Minibinder variants against phosphoglycolate phosphatase

The target is phosphoglycolate phosphatase from Alphaproteobacteria.

Target sequence: MRAVVFDLDGTLVDSVAAIADIGNTLVGELGLAPLCLDEARGYIGNGAAKFVERALAARGRTPTGADLHIHVERFETLYAAAPGDANRPFPGVEATLRLLKARGVALGLCTNKPGAPTTNLLAALGWSELFAAVVTGDTLAQKKPDPAPLHHCARLLGHAAAGGHIAYVGDSEVDAATAEAAGAPFLLYTEGYRKAPVEALPHRAAFSDYGRLPELLDALFVDLAETR

Starting binder sequence: RRRSDDDDDEAYVEFLRAFLAFFRALREAAALAARGLSSSRDLRELRRSQRFLEAFDDDDDDIEIFREYLRRNSGLADELLRRSGFH

Predicted complex (target, then binder):
């Protein structure tokens, strides 16, 4: 049986506006000017603490230790309480996920996003039942680019990450590194939050149109079966 | 975010390539070691990429999450190299 594991932010959903809203609530509580979307986009990818640190530094504030922790906790509280409805699927994502599921492909989710925001997002989009396995930033002690979250997600789907039965779909350097460390075939979505050139990231295929993903997966799994 | 230029982009890409090579080589070497085997190609790549990453002198925030993971795995890399006589 085939399975596909997806990253969430930057791969399935455009979450920049949702995260910017939360960051701007925090900076506004501190009397600081709001971030523009380009700034917020640039600060996403390394977790909540790094986002908060970057946002505050952009406004002349460099708290450390316990002071930074207070602001990170506030951000995480705001994030966990936020409805998931500001997250927008990239074009073609929902149709593609439902097509793959209808074809008997098992779907997994492997994200560094915390559990509560992930649950809220899935509920808001009506996706709570789409994924047979969900691994979030709270599921294990390890986060991507450690391969353990992807290994765990694969195991929940009844597979090993290396072995030709799972494809990993992501958008960023963190995803490419996760797949490489796990030995999983990687498909790169190019319209997310990647900073490095496509050519710098090992991948089996790259795509910008979700309508192409089912064909790419079919070709990939044929190739993997033929190289046994 | 710091403003990117050609030198910053090249350094980031070089770091990423070494990081990816390190963890590919680490995964392959660990898998063979679990079977009592080794690959000179994988061990050379592991040593070369580790040396590059250790010498990489850049405090770029974009690489911090990768450095954290590298630190967690440097002991295993050292052990595999030592066990196979590469040091």
């Amino acid at each position: 049986m085939r399975a596909v594991v997806f990253d969430l932010d930057g791969t399935l959903v455009d979450s920049v506006a949702a995260i910017a809203d939360i960051g701007n609530t925090l900076v506004g509580e501190l009397g600081l000017a709001p971030l523009c979307l380009d700034e917020a986009r640039g600060y996403i990818g390394n977790g909540a603490a790094k986002f908060v640190e970057r946002a505050l530094a952009a406004r002349g504030r460099t708290p450390t230790g316990a002071d930074l922790h207070i602001h990170v906790e506030r951000f995480e509280t705001l994030y966990a309480a936020a409805p998931g409805d500001a997250n927008r699927p990239f074009p073609g994502v929902e149709a593609t996920l439902r097509l793959l599921k209808a074809r008997g492909v098992a779907l997994g989710l492997c994200t560094n996003k915390p559990g509560a925001p992930t649950t809220n997002l899935l509920a808001a989009l009506g996706w709570s039942e789409l994924f047979a396995a969900v691994v979030t930033g709270d599921t294990l002690a390890q986060k991507k680019p450690d391969p353990a979250p992807l290994h765990h997600c694969a195991r929940l789907l009844g597979h090993a990450a290396a072995g030709g039965h799972i494809a990993y779909v992501g958008d960023s350097e963190v995803d490419a590194a996760t797949a490489e460390a796990a030995g999983a075939p990687f498909l790169l979505y190019t319209e997310g939050y990647r900073k490095a050139p496509v050519e710098a990231l090992p991948h089996r295929a790259a795509f910008s149109d979700y309508g192409r993903l089912p064909e790419l997966l079919d070709a990939l799994f044929v190739d993997l079966a033929e190289t046994r | 975010r710091r403003r990117s230029d050609d030198d910053d982009d090249e350094a980031y890409v070089e770091f990423l390539r070494a990081f990816l090579a390190f963890f590919r080589a680490l995964r392959e070497a660990a898998a063979l070691a679990a079977r009592g085997l080794s690959s000179s190609r994988d061990l050379r790549e592991l040593r070369r990429s580790q040396r590059f990453l250790e010498a990489f002198d850049d405090d770029d925030d974009d690489i911090e999450i990768f450095r954290e993971y590298l630190r967690r795995n440097s002991g295993l890399a050292d052990e595999l190299l030592r066990r196979s006589g590469f040091h």

All structures and binding outcomes here are computational predictions, and none comes from an assay.

1. R17E, I65T and Y69W together decrease predicted affinity sharply relative to the starting design, which remains the parent. In the parent, binder Tyr69 on helix 3 lies against the target loop Pro145, Asp146 and Pro147, while binder Arg17 (helix 1) and Ile65 (helix 3) only graze the target. The variant cannot be placed reliably, so its contacts are unknown. Tryptophan may be too bulky for the loop, but the mutations cannot be judged separately.

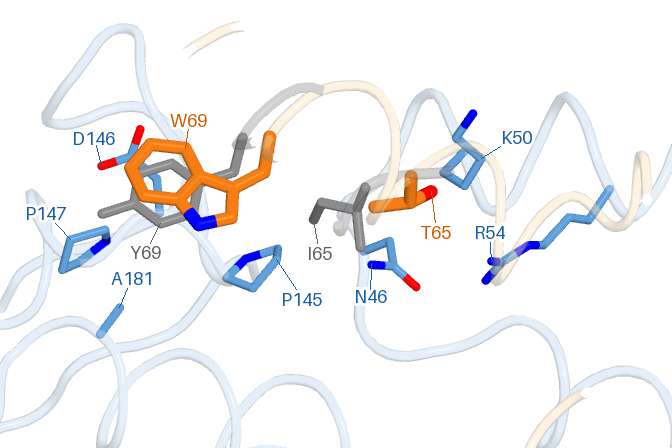
Y69W and I65T near target Asn46, Pro145, Asp146 and Pro147, with old side chains gray, new ones orange and target residues blue. These views use one predicted model apiece and draw its polar contacts as dashes; some don't hold up in repeat predictions, and the text doesn't count them.

2. With F19L, L20I and R24S, all on helix 1, predicted affinity decreases, and the parent stays. Binder Leu19 hardly reaches target Ala177, which the phenylalanine covered, and binder Phe23 now meets that alanine. Ile20 keeps the leucine's contacts with target Ala177, Glu180 and Pro202, and Ser24 hydrogen-bonds to Glu180. Losing the ring at 19 or the positive charge at 24 could account for the decline.

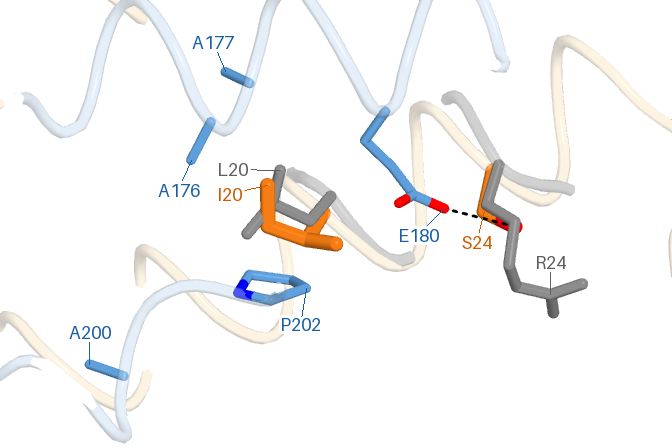
L20I and R24S beside target Ala177, Glu180 and Pro202.

3. I65Q leaves predicted affinity essentially unchanged and is not kept. The binder's isoleucine brushes target Asn46 and Pro145, and the glutamine makes an equally faint contact with target Val174. A side chain so lightly engaged can apparently be polar or nonpolar.

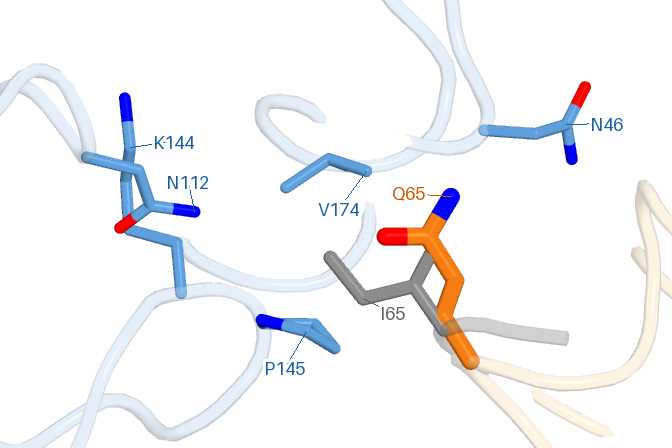
I65Q with target Asn46, Pro145 and Val174.

4. F23A increases predicted affinity greatly, and this variant becomes the parent. On binder helix 1, Ala23 rests against target Ala181 just as the phenylalanine did, while binder Val13 loses its contact with target Pro197. These contacts do not explain the gain. One possibility is that a methyl group lets the two helices settle together more comfortably than a large ring does.

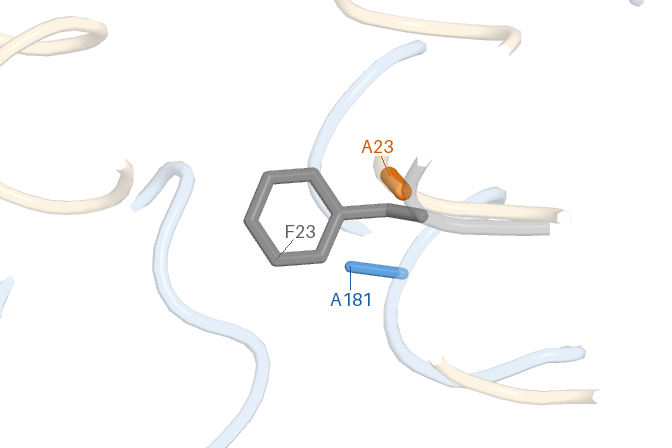
F23A opposite target Ala181.

5. Combining A23Y, D62N and Y69L brings a large decrease in predicted affinity, so the F23A parent stands. Binder Tyr23 puts a ring back against target Ala181 and also reaches Ala177. On helix 3, neutral Asn62 still touches target Lys195 but lacks the aspartate's salt bridges to Lys195 and Arg54. Leu69 meets target Pro145 and Asp146 instead of Asp146 and Pro147, and binder Phe66 loses target Val174 and Ala177. Renewed bulk, lost charge pairing and looser packing may all contribute.

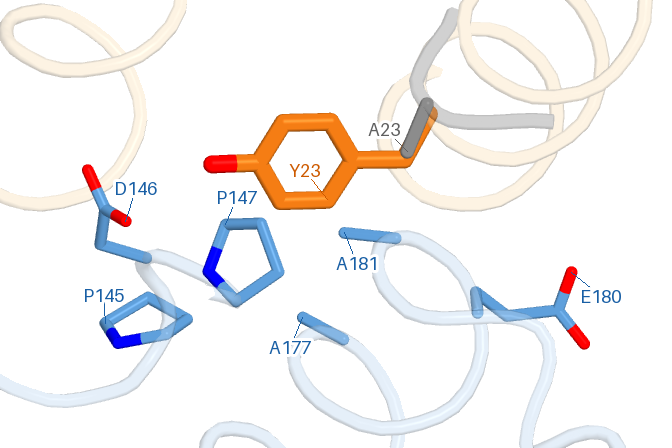
A23Y near target Ala177, Glu180 and Ala181.

6. Predicted affinity holds about level with I65P, which is not adopted. In this parent, binder Ile65 contacts target Asn46 and Pro145, and proline retains only Asn46. The salt bridge from binder Asp62 to target Arg54 also disappears, which suggests that this particular pairing is dispensable.

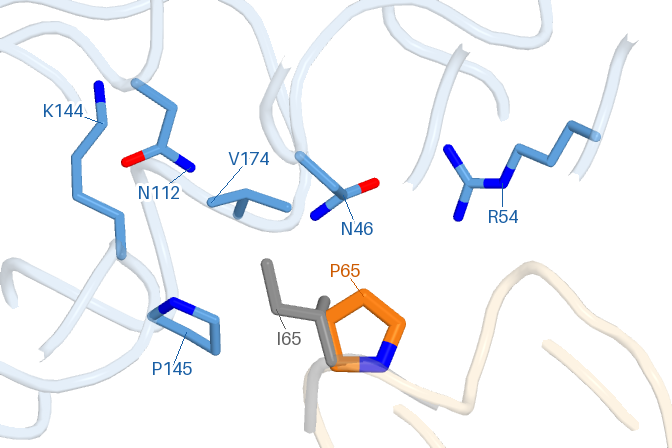
I65P with target Asn46, Arg54 and Pro145.

7. The variant carrying L16F, R24E and D62Y shows a steep decrease in predicted affinity and is dropped. It has no dependable bound structure. In the parent, binder Leu16 on helix 1 sits against target Glu173, Arg24 pairs with target Glu180, and Asp62 pairs with target Arg54 and Lys195. Glutamate at 24 would face a like charge, tyrosine at 62 cannot form salt bridges, and phenylalanine at 16 needs more room. Any of these could be responsible.

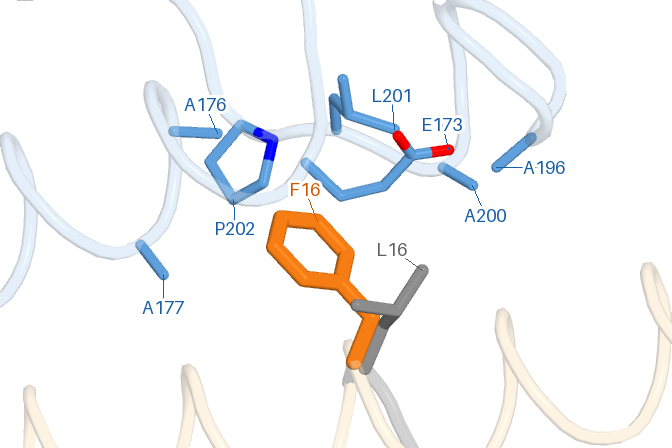
L16F among target Glu173, Ala176, Ala196 and Ala200.

8. A23Q alone decreases predicted affinity sharply, so alanine stays. The binder's methyl group fits against target Ala181, whereas the glutamine variant has no trustworthy placement. Since both aromatic phenylalanine and polar glutamine fare much worse than alanine, size seems the likeliest constraint here.

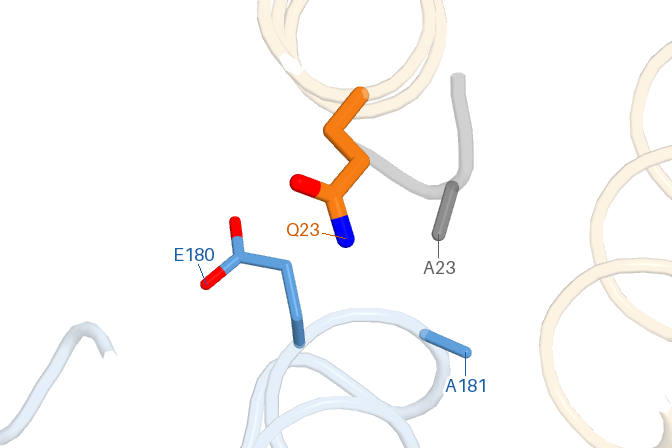
A23Q, laid onto the parent's pose, beside target Glu180 and Ala181.

9. Predicted affinity decreases greatly with L20M, D62P and I65V, and none is carried forward. The parent's Leu20 contacts target Ala177, Glu180 and Pro202, its Asp62 pairs with target Arg54 and Lys195, and its Ile65 meets target Asn46 and Pro145. The variant's position on the target is too uncertain for comparison. Proline at 62 removes a charge and may distort helix 3, though the other mutations could share the blame.

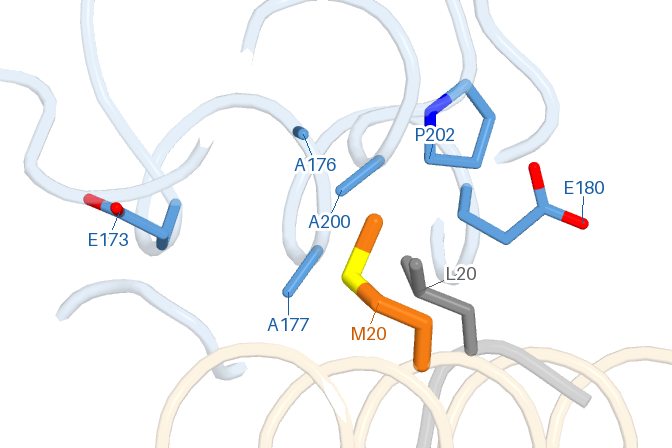
L20M near target Ala177, Glu180 and Pro202.

10. R24N causes a large decrease in predicted affinity, and the parent is retained. Binder Arg24 lies along target Glu180 and forms a salt bridge with it, while no convincing complex emerges with asparagine. This single mutation shows that the position matters, probably because a short, neutral amide supplies neither the reach nor the charge of arginine.

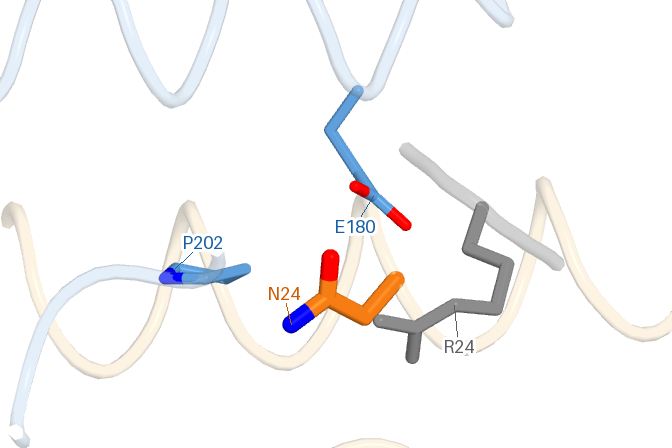
R24N with target Glu180 and Pro202.

11. Y69D decreases predicted affinity and is set aside. The binder's tyrosine covers target Asp146 and Pro147. Aspartate instead touches target Pro145 and places a negative charge near Asp146. A salt bridge appears between binder Glu68 and target Lys50, but it apparently cannot offset the repulsion and the lost ring.

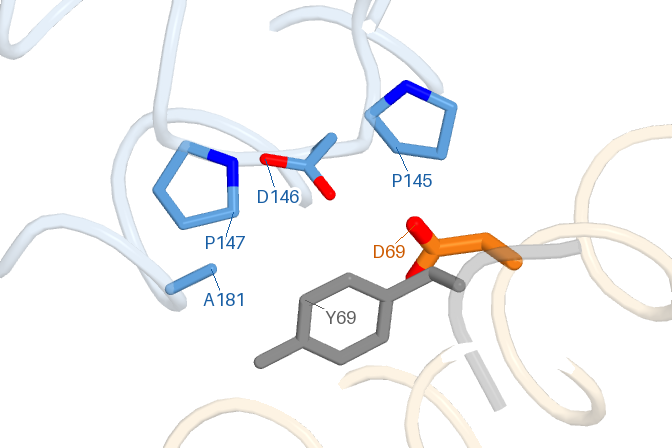
Y69D beside target Pro145, Asp146 and Pro147.

12. With L20F, I65Q and F66Q, predicted affinity decreases steeply, leaving the parent in place. Binder Phe20 adds target Ala176 and Leu201 to the leucine's contacts. However, neither glutamine engages the target consistently, whereas Phe66 on helix 3 spanned target Pro145, Glu173, Val174 and Ala177. The binder shifts: Leu16 leaves target Glu173, Ala23 leaves target Ala181, and Asp62 loses target Arg54. Binder Asp58 gains a salt bridge to target Lys195, but binder Glu54 approaches the like-charged target Asp146. Because I65Q was neutral earlier, removing the ring at 66 from a largely nonpolar patch is a plausible cause, though it is not isolated.

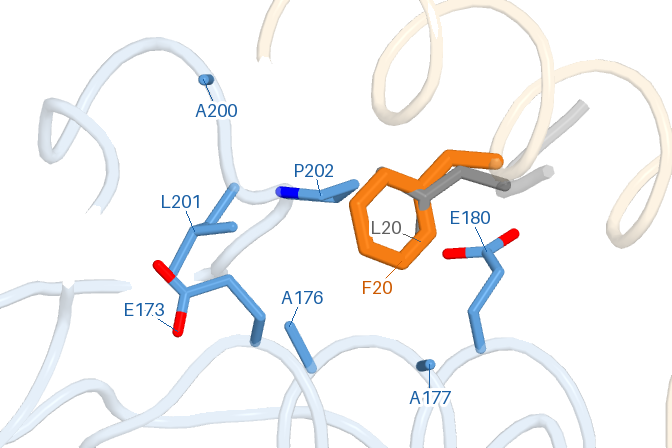
L20F among target Ala176, Ala177, Leu201 and Pro202.

13. With L20F, E64D and I65P, predicted affinity increases, and all three pass into the new parent. Binder Phe20 keeps target Ala177, Glu180 and Pro202 and again extends to Ala176 and Leu201. On helix 3, Asp64 forms a salt bridge with target Lys50, which the glutamate only skimmed, and Pro65 keeps target Asn46 but not Pro145. I65P alone was neutral, so broader hydrophobic packing, the new charge pair or both probably supply the gain. The result also suggests that Phe20 was not the main problem in variant 12.

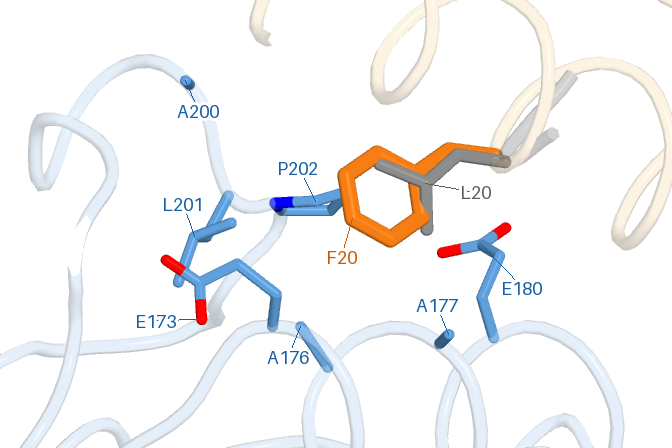
L20F with target Ala176, Glu180, Leu201 and Pro202.

14. V13G, R24K and R27G produce a large decrease in predicted affinity and are discarded. All lie on binder helix 1. Gly13 loses the valine's contact with target Ala200, and Lys24, although still positive, scarcely reaches target Glu180. The parent's Arg27 forms a salt bridge with Glu180, hydrogen-bonds to its backbone and rests on target Ala182 and Gly183, whereas Gly27 merely grazes target Ala181. Beyond these losses, the glycines may destabilize the helix.

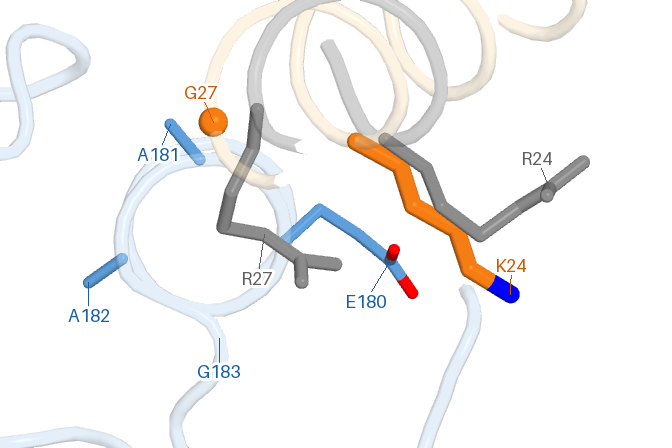
R27G and R24K near target Glu180, Ala181, Ala182 and Gly183.

15. Predicted affinity decreases with R27L, so arginine stays. The binder's leucine only skims target Glu180 through Gly183, and its side chain can form neither the salt bridge nor the hydrogen bond. New contacts from binder Asp61 to target Arg54 and binder Tyr69 to target Ala181 do not make up the difference. This end of the target helix appears to prefer a long, positive hydrogen-bond donor.

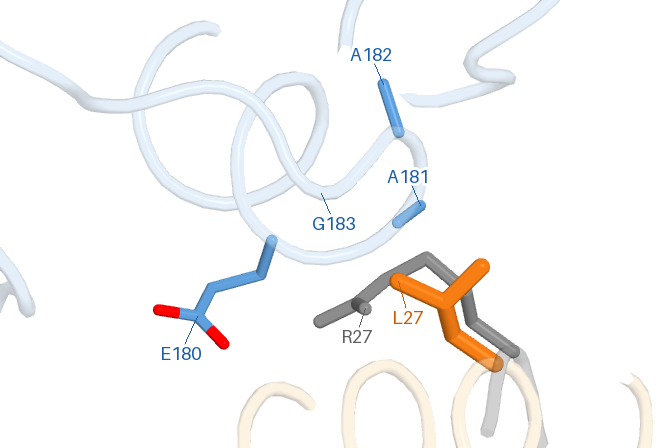
R27L beside target Glu180, Ala181, Ala182 and Gly183.

The best design is variant 13, which carries L20F, F23A, E64D and I65P. Its predicted affinity is far higher than that of the starting design, and its interface is modelled with confidence.

Final binder sequence: RRRSDDDDDEAYVEFLRAFFAFARALREAAALAARGLSSSRDLRELRRSQRFLEAFDDDDDDIDPFREYLRRNSGLADELLRRSGFH

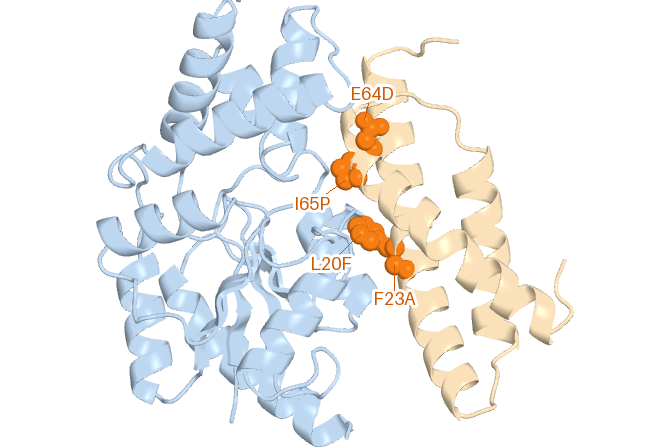
The final complex, with the target pale blue, the binder pale orange and side chains that differ from the start as orange spheres.

The predictions favor a binder whose helices 1 and 3 cover the alanine-rich target helix around Glu173 to Ala182 and its neighboring loops. On binder helix 1, the clearest preferences are a small alanine at 23, facing target Ala181, and arginines at 24 and 27, both pairing with target Glu180. Binder Tyr12, Val13, Leu16, Phe19 and Phe20 provide the packing, although the benefit of the ring at 20 is seen only alongside other mutations.

On binder helix 3, the predictions favor aromatic Phe66 and Tyr69 against the target's Pro145 to Pro147 loop, with aspartates at 62 and 64 facing target Lys195 and Lys50, respectively. Of these, only position 69 was changed alone. Position 65 is tolerant, accepting isoleucine, glutamine or proline. The predictions disfavor larger side chains at 23, shorter or uncharged replacements for the two arginines, a negative charge beside target Asp146 and, less certainly, a polar residue at 66.